# Side-chain changes in a minibinder against a nuclear transport factor 2 family protein

The starting design is a 77-residue minibinder directed at a nuclear transport factor 2 family protein from Flavobacteriaceae.

Target sequence: MRTTLILLLVFLQYNSFAQGDTSLSEIEKINRTIFLYIDGTANGEPEKVKQAFHPDFNLYSVTEQDSLQVWRGEDYISKIKIGEKSKRIGRVISIDFEHNTAIAKAEIVIPNFRIFTDYFLLLKYKGSWKIIHKSYTYRDF

Starting design: MLEEILKNGGEIEVTEEEMEELIEEEGLEKDPSVALPFLMEYPNAELVEALASDDYFYFFFRTPDGKLRVKVIKKQN

Predicted starting complex, target first:
């Protein structure tokens, strides 16, 4: 009886280790998706940006003339030159999720130029978080 | 030419010869860091070159009508 209990405890310890490898929080997973975008644009890595986004995503903003501007996501990714480094500092400001849907906010600082604010909508499906919508604006320093 | 650009709201139409002259006369150097951010405001433009001097960013681009334009933006400190 005691020997059986010891073996059961050892077995439970092994299962604990296995589960620990799969316990990344949803917040950490969403943050990783956003950093694929941030790092992909900073380092000229369009495949990382493509991995972060749903294939049918668009970018949305309001112009200085108060008009809706829509940029097709595939065209946006095509403007990222492979290997071209950009001086930018990206940080995630907030993440809020429920089950398989999320919103997030990031700031992208382009030194001496502008500070962009990005708002994301994300969905989780087939095991990964994807950005399906980005709207953005900017301000001067 | 910089003064003319600034008097016209920071953006004017130019010829390719004027672009080459401006790049040489102002000693402009390529600055890829601002290329994609510029296109966030002008996604329908064809960016020809993004460059900088000590005090200004310069964007040479074509609009869908085929006209070549320059936009200058003062660097923020």
């Amino acid at each position: 009886m005691r020997t059986t209990l010891i073996l059961l405890l050892v077995f439970l310890q092994y299962n604990s280790f296995a589960q620990g490898d799969t316990s990344l929080s949803e917040i950490e997973k969403i943050n990783r998706t956003i950093f694929l975008y941030i790092d992909g644009t900073a380092n000229g890595e369009p495949e990382k940006v493509k991995q972060a986004f749903h294939p049918d995503f668009n970018l949305y903003s309001v112009t200085e003339q108060d008009s809706l501007q829509v940029w097709r996501g595939e065209d946006y990714i095509s403007k990222i030159k492979i290997g071209e480094k950009s001086k930018r500092i990206g940080r995630v400001i907030s993440i809020d999720f429920e089950h398989n849907t999320a919103i997030a906010k990031a700031e992208i600082v382009i030194p001496n130029f502008r500070i962009f604010t990005d708002y994301f909508l994300l969905l989780k499906y087939k095991g990964s978080w994807k950005i399906i919508h980005k709207s953005y604006t900017y301000r001067d320093f | 030419m910089l003064e003319e650009i600034l008097k016209n709201g920071g953006e004017i139409e130019v010829t390719e010869e004027e672009m080459e002259e401006l790049i040489e006369e102002e000693g402009l150097e390529k600055d890829p860091s601002v290329a994609l951010p510029f296109l966030m405001e002008y996604p329908n433009a064809e960016l020809v070159e993004a460059l900088a001097s000590d005090d200004y960013f310069y964007f040479f681009f074509r609009t869908p009508d085929g006209k070549l334009r320059v936009k200058v933006i003062k660097k923020q400190n």

The binder docks mainly through helix 3, whose L36, P37, L39 and M40 lie against a largely aromatic target surface that includes W71, Y76, F113, F116 and Y136. Binder strand residues F57, F59 and I73 gather around target F113, and binder Q76, near the C terminus, hydrogen-bonds to target N112.

All structures and effects here are computed, not measured, and come from comparing how a prediction model rates each interface. Each round modifies the best design so far, the incumbent, and is compared with it. Changes always refer to the binder.

## 1. Q76F

Q76F is predicted to impair binding. Binder Q76 makes backbone hydrogen bonds with target N112 and rests against target F141, whereas the variant cannot be placed with confidence. An aromatic ring may suit this partly polar edge poorly, and the starting design stays.

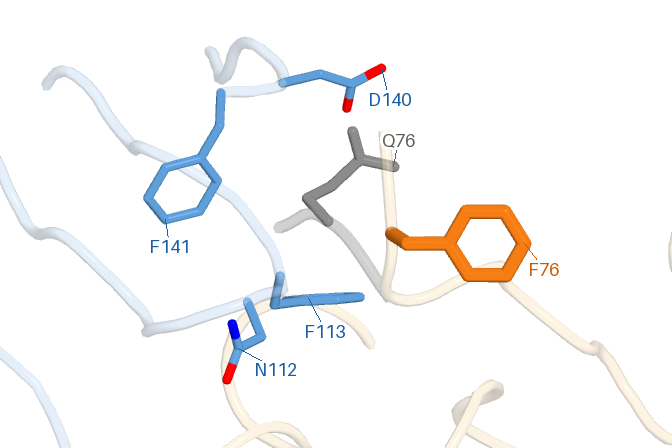
Q76F laid onto the earlier pose near target N112, D140 and F141, with the old side chain gray, the new one orange and target residues blue. These views use one predicted model apiece and draw its polar contacts as dashes; a bond that most other predictions lack is treated as absent in the text.

## 2. L39Q+M40D

The model rates L39Q+M40D as less likely to bind. In helix 3, L39 touches target W71 and K79, while M40 reaches in among target L59, W71, Y76, F116 and Y136. The variant has no reliable pose. Polar replacements plausibly give up too much hydrophobic contact, though neither can be blamed alone.

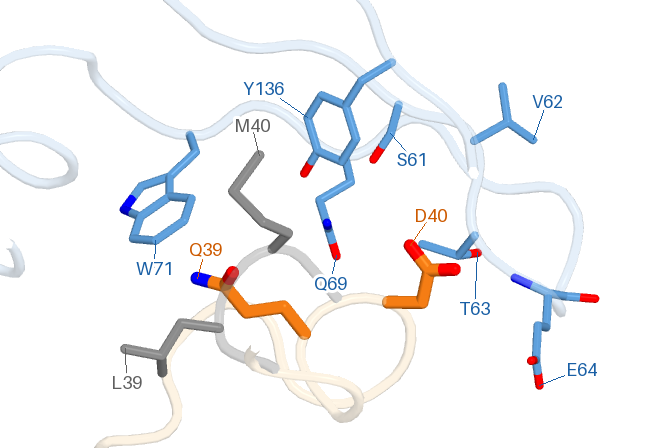
L39Q+M40D laid onto the earlier pose, with target Q69, W71 and Y136.

## 3. Q76R

Q76R is predicted to improve binding. The arginine preserves the backbone hydrogen bonds with target N112 and the contact with target F141, and adds a salt bridge to target D140. A long, positive side chain appears to suit this acidic spot better than glutamine or phenylalanine. The variant becomes the incumbent.

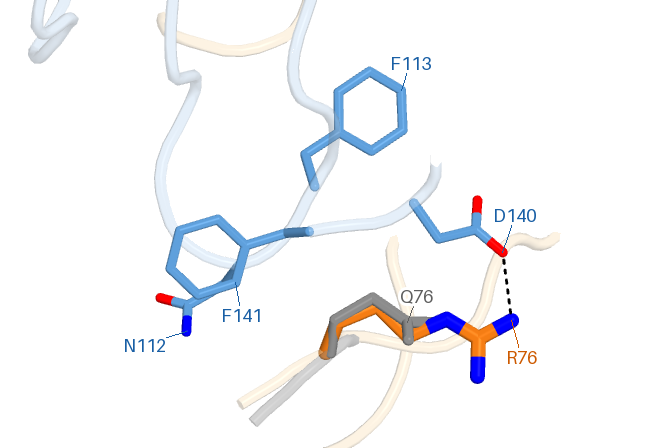
Q76R beside target N112, D140 and F141.

## 4. L39Y

L39Y is predicted to be harmless, but no improvement. Tyrosine lies against target W71 and K79 just as leucine does, while small gains and losses occur around binder S33, L36 and M40. The position seems to have room for a ring without rewarding it, and L39 is retained.

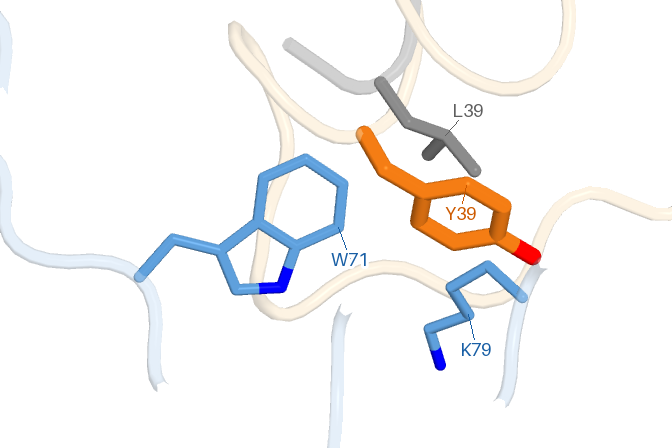
L39Y with target W71 and K79.

## 5. L36V+K74R

With L36V+K74R, the design is predicted to bind much worse. Leucine in helix 3 spans target T41 and Y76, but the shorter valine reaches only Y76. In strand 4, K74 merely grazes target N112, and arginine finds no lasting partner. Lost packing at binder position 36 is the likelier cause, although the pair is not separated.

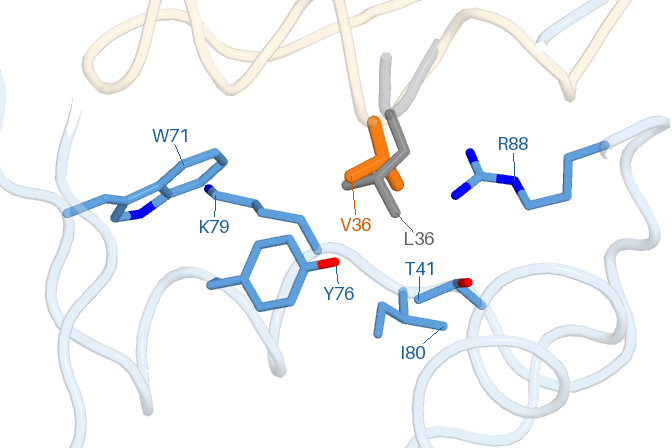
L36V among target T41, Y76, K79 and I80.

## 6. L36R

L36R is expected to hurt severely. Leucine's fit against target T41 and Y76 gives way to a complex that the model cannot settle. Arginine would bring positive charge into a hydrophobic contact near target K79 and R88. Together with the valine variant, this suggests a need for a nonpolar side chain with leucine's reach.

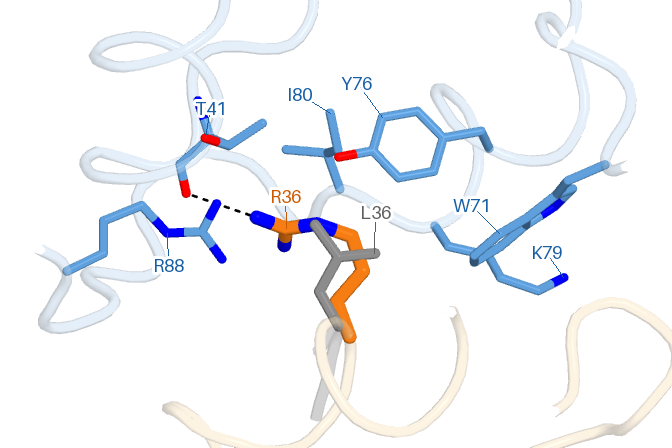
L36R near target T41, Y76, K79 and R88.

## 7. M40F+K74Y

M40F+K74Y is predicted to be very harmful. Phenylalanine keeps target W71, Y76 and Y136 and picks up L59, but loses F116 and the hydrogen bonds from the binder backbone to target Q69 and Y136. Tyrosine at binder position 74 makes no stable contact. A rigid ring may sit poorly where methionine can bend, but both failed position 74 replacements leave that site under suspicion too.

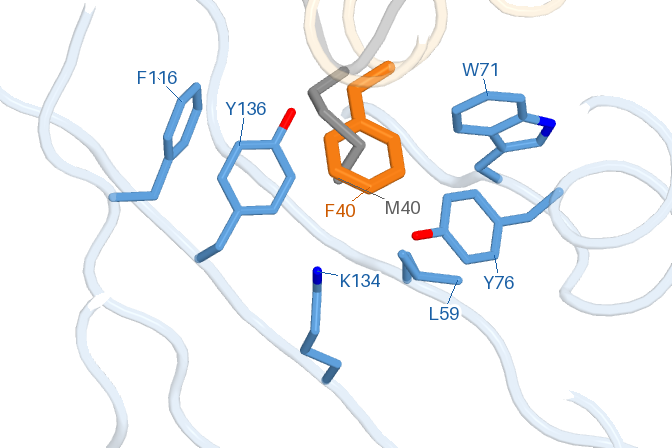
M40F among target L59, W71, Y76, F116 and Y136.

## 8. P32M+E41Q

P32M+E41Q is predicted to bind worse. Methionine simply takes over proline's contact with target E84. Glutamine removes the like-charge encounter between binder E41 and target E64 and still hydrogen-bonds to target Y138, but the salt bridge to target R114 becomes a neutral hydrogen bond. That trade may be unfavorable when little hydrophobic packing is added.

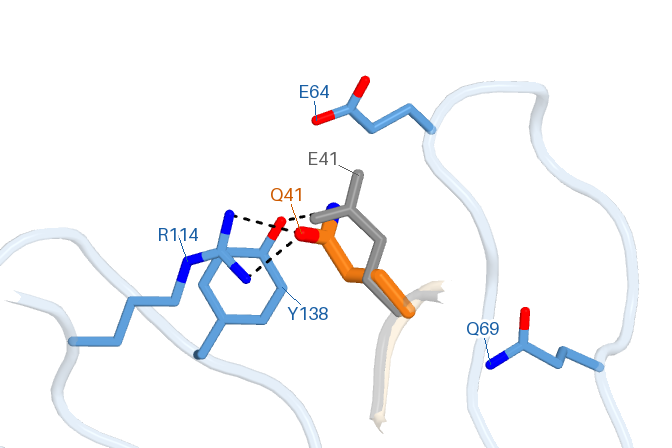
E41Q with target E64, R114 and Y138.

## 9. P37K

P37K is predicted to impair binding greatly. Binder P37 nestles against target I110, F113 and F116, and no trustworthy pose emerges with lysine. A long, charged side chain probably cannot occupy this compact hydrophobic site, and losing proline may also alter helix 3.

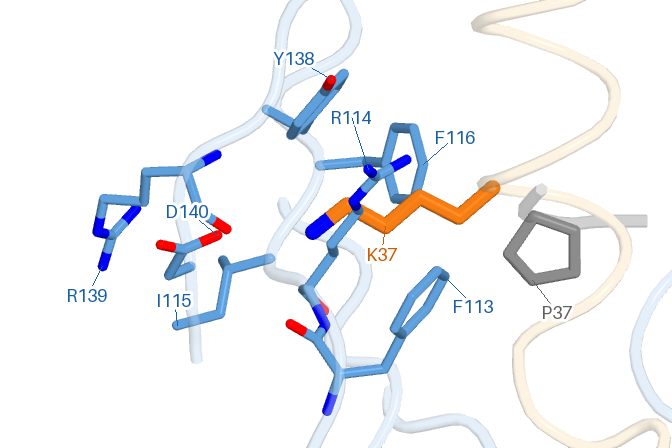
P37K laid onto the earlier pose, near target F113, R114 and F116.

## 10. M40E+E41M

M40E+E41M is expected to help. Binder E40 still lies against target W71, Y76 and F116, and its carboxylate adds a hydrogen bond to target Y76 and a salt bridge to target R88. Binder M41 gives up glutamate's salt bridge to target R114 but packs along target F113, R114, F116 and Y138. The acidic neighbor, target E64, no longer faces a like charge and now hydrogen-bonds to binder Y42.

The swap seems to place the charge beside a deeper polar partner and the nonpolar chain over aromatic rings. Both changes enter the incumbent.

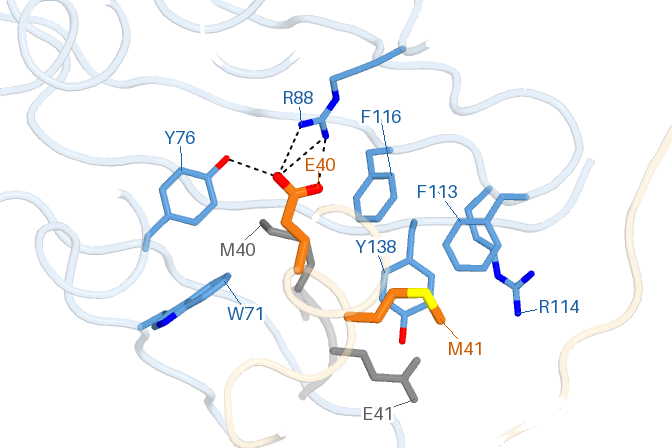
M40E+E41M with target Y76, R88, F113, R114, F116 and Y138.

## 11. E40Q

By the model, E40Q makes binding less likely. Glutamine is about the same size and still contacts target W71 and F116, but loses the salt bridge to target R88 and the hydrogen bond to target Y76. This single change points to the carboxylate as a real contributor in the model, so E40 stays.

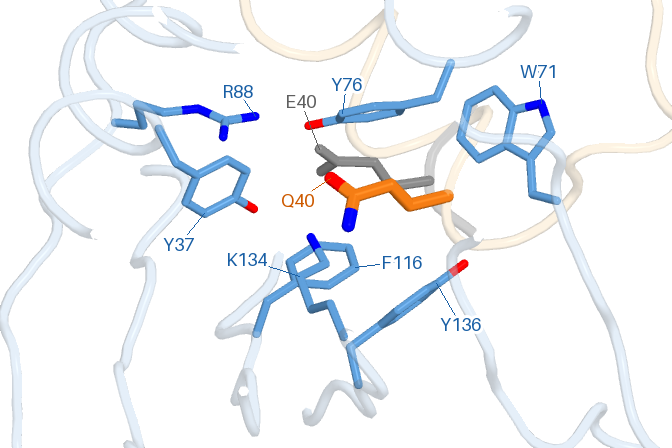
E40Q near target Y76, R88, F116 and Y136.

## 12. F38H+F57Y

F38H+F57Y is predicted to be harmful. Histidine in helix 3, like the original phenylalanine, only brushes target F113, and tyrosine in strand 3 keeps the contacts with target N112 and F113. Binder L39 and E40 lose touch with target W71, but the changed residues' own contacts do not explain the result.

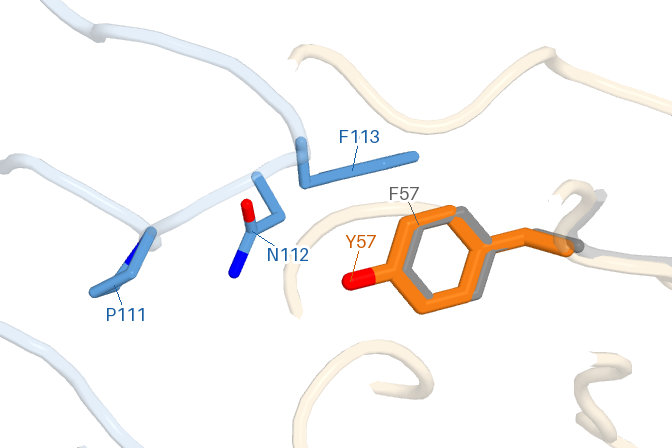
F57Y beside target P111, N112 and F113.

## 13. A35S+Y42F

A35S+Y42F leaves predicted binding essentially unchanged. Serine, like alanine, scarcely reaches target E84. Removing the hydroxyl of binder Y42, in the loop after helix 3, ends its hydrogen bond and packing with target E64. That interaction appears dispensable, but with no gain the incumbent stands.

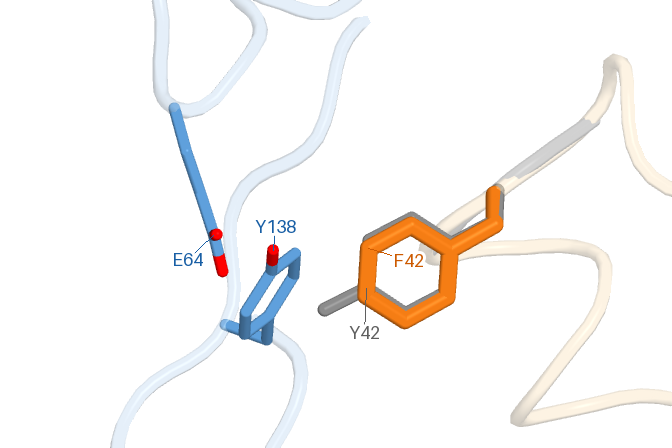
Y42F with target E64 and Y138.

## 14. E40S+F57Y

The E40S+F57Y variant is predicted to bind worse. Serine keeps target F116 and the backbone hydrogen bond to target Y136, but no longer reaches target W71, Y76 or R88. Binder Y57 again matches phenylalanine's contacts. The loss agrees with E40Q, although F57Y appears in both this round and round 12 and may share the cost.

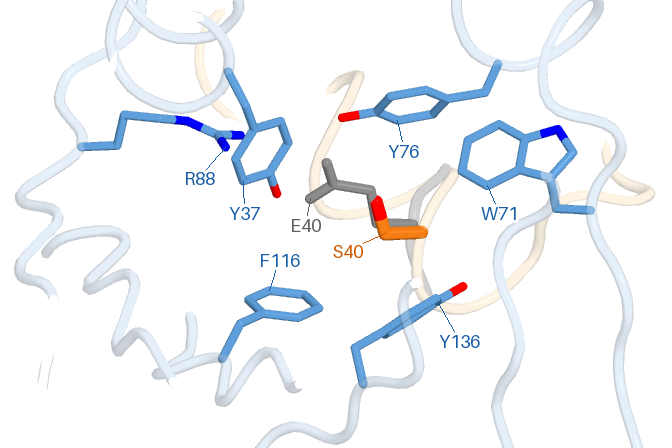
E40S near target W71, Y76, R88 and F116.

## 15. L39Y+P43G

L39Y+P43G is expected to hurt. Binder Y39 stays on target W71 and K79, but glycine replaces proline's packing against target Q69 and W71 with just a backbone hydrogen bond to Q69. New polar contacts at binder positions 39 and 40 do not compensate. Since L39Y alone was neutral on an earlier incumbent, losing proline's packing and rigidity is the more probable cause.

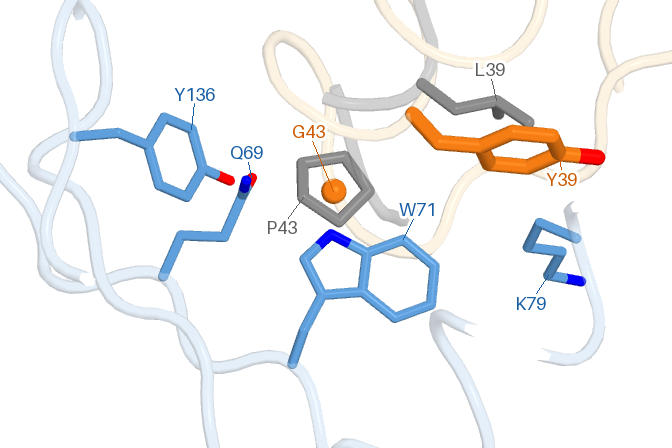
L39Y+P43G with target Q69, W71 and K79.

## 16. P32Q

P32Q is predicted to be neither helpful nor harmful, and it is not adopted. Glutamine rests on target E84 as proline and methionine do. This end of helix 3 seems tolerant, which hints that E41Q caused the loss in round 8.

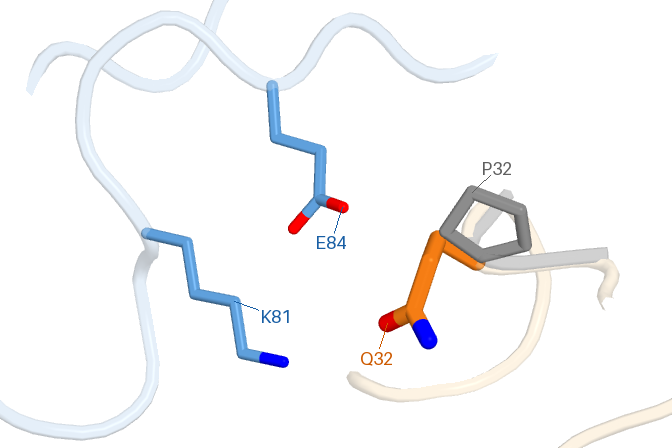
P32Q beside target K81 and E84.

## 17. F38I+E40W

F38I+E40W is far less likely to bind, according to the model. Binder position 38 remains marginal to target F113. Tryptophan abandons glutamate's partners, target Y76 and R88, and lies instead against target L59, Q69, V70, W71 and Y136. Binder M41 also comes away from target F113, R114 and F116. As with phenylalanine, a bulky ring at position 40 may disturb the seating of the helix.

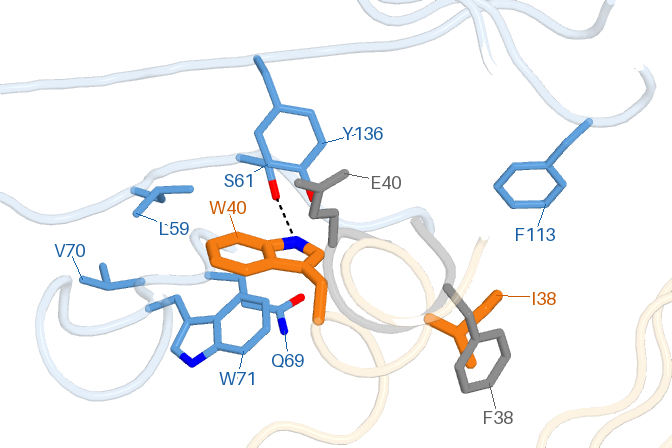
F38I+E40W with target L59, Q69, W71, F113 and Y136.

## 18. A35R+R76K

A35R+R76K is predicted to bind better. Where alanine hardly meets target E84, arginine forms a salt bridge with it and hydrogen-bonds to the backbone of target K79, despite the nearby positive charge of target K81. Binder K76 keeps the backbone bonds to target N112 and the contact with F141. It loses the salt bridge to target D140, but also the close approach to the like-charged target R114.

The new contacts of R35 offer the clearest explanation, although neither change is tested alone. Both pass into the incumbent.

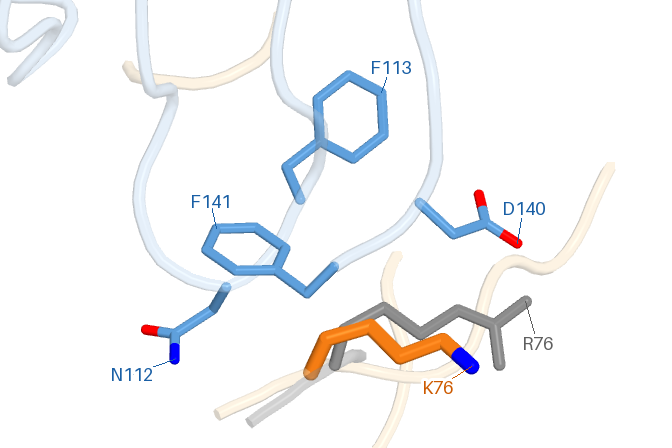
R76K beside target N112, D140 and F141.

## 19. V34M+M41W

V34M+M41W is predicted to impair binding sharply. Methionine at binder position 34 loses valine's contact with target F113. Tryptophan keeps target F113, R114 and F116 but not Y138, and the whole pose shifts, separating binder E40 from target F116. The larger side chains may crowd helix 3 out of position, and the incumbent is kept.

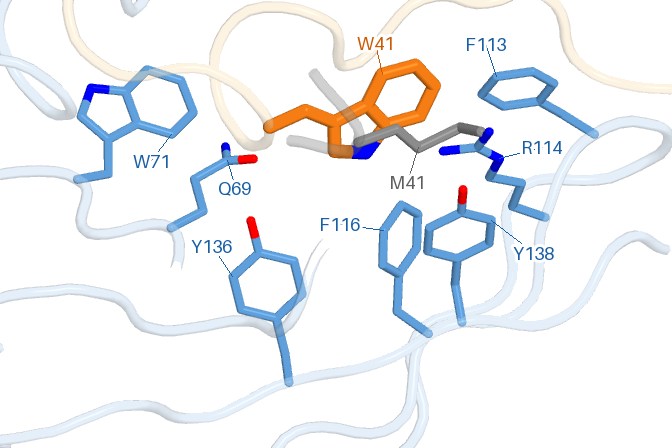
M41W among target F113, R114, F116 and Y138.

## The final design and what the target favors

The best design is the one from round 18, which differs from the start by A35R+M40E+E41M+Q76K. It is predicted to bind far better than the starting design, and its modelled interface is confident.

Final design: MLEEILKNGGEIEVTEEEMEELIEEEGLEKDPSVRLPFLEMYPNAELVEALASDDYFYFFFRTPDGKLRVKVIKKKN

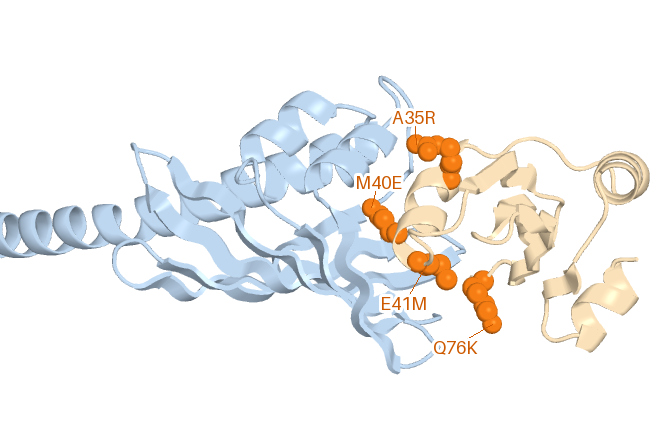
The final complex, with the target pale blue, the binder pale orange and the side chains that differ from the start as orange spheres.

The predictions favor a closely fitted helix 3 with a nonpolar center. Binder L36 suits the patch around target T41 and I80, P37 fits against target I110 and F113, and a flexible methionine at 41 covers target F116 and Y138. Binder V34, F57, F59 and I73 surround target F113, while P43 rests on target Q69 and W71.

Charges are favored where they meet specific partners: glutamate at binder position 40 for target R88 and Y76, and arginine at 35 for target E84. Binder position 76 does well with arginine or lysine and keeps its backbone bonds to target N112 with either. Positions 32, 39 and 42 tolerate some substitution.

The predictions argue against positive charge at binder positions 36 and 37, an aromatic ring at 76, and removal of the carboxylate from E40. Evidence from paired changes also disfavors shortening L36, glycine at 43, a short aspartate at 40, and large rings at 40 or 41, even though the target surface there is rich in aromatic residues.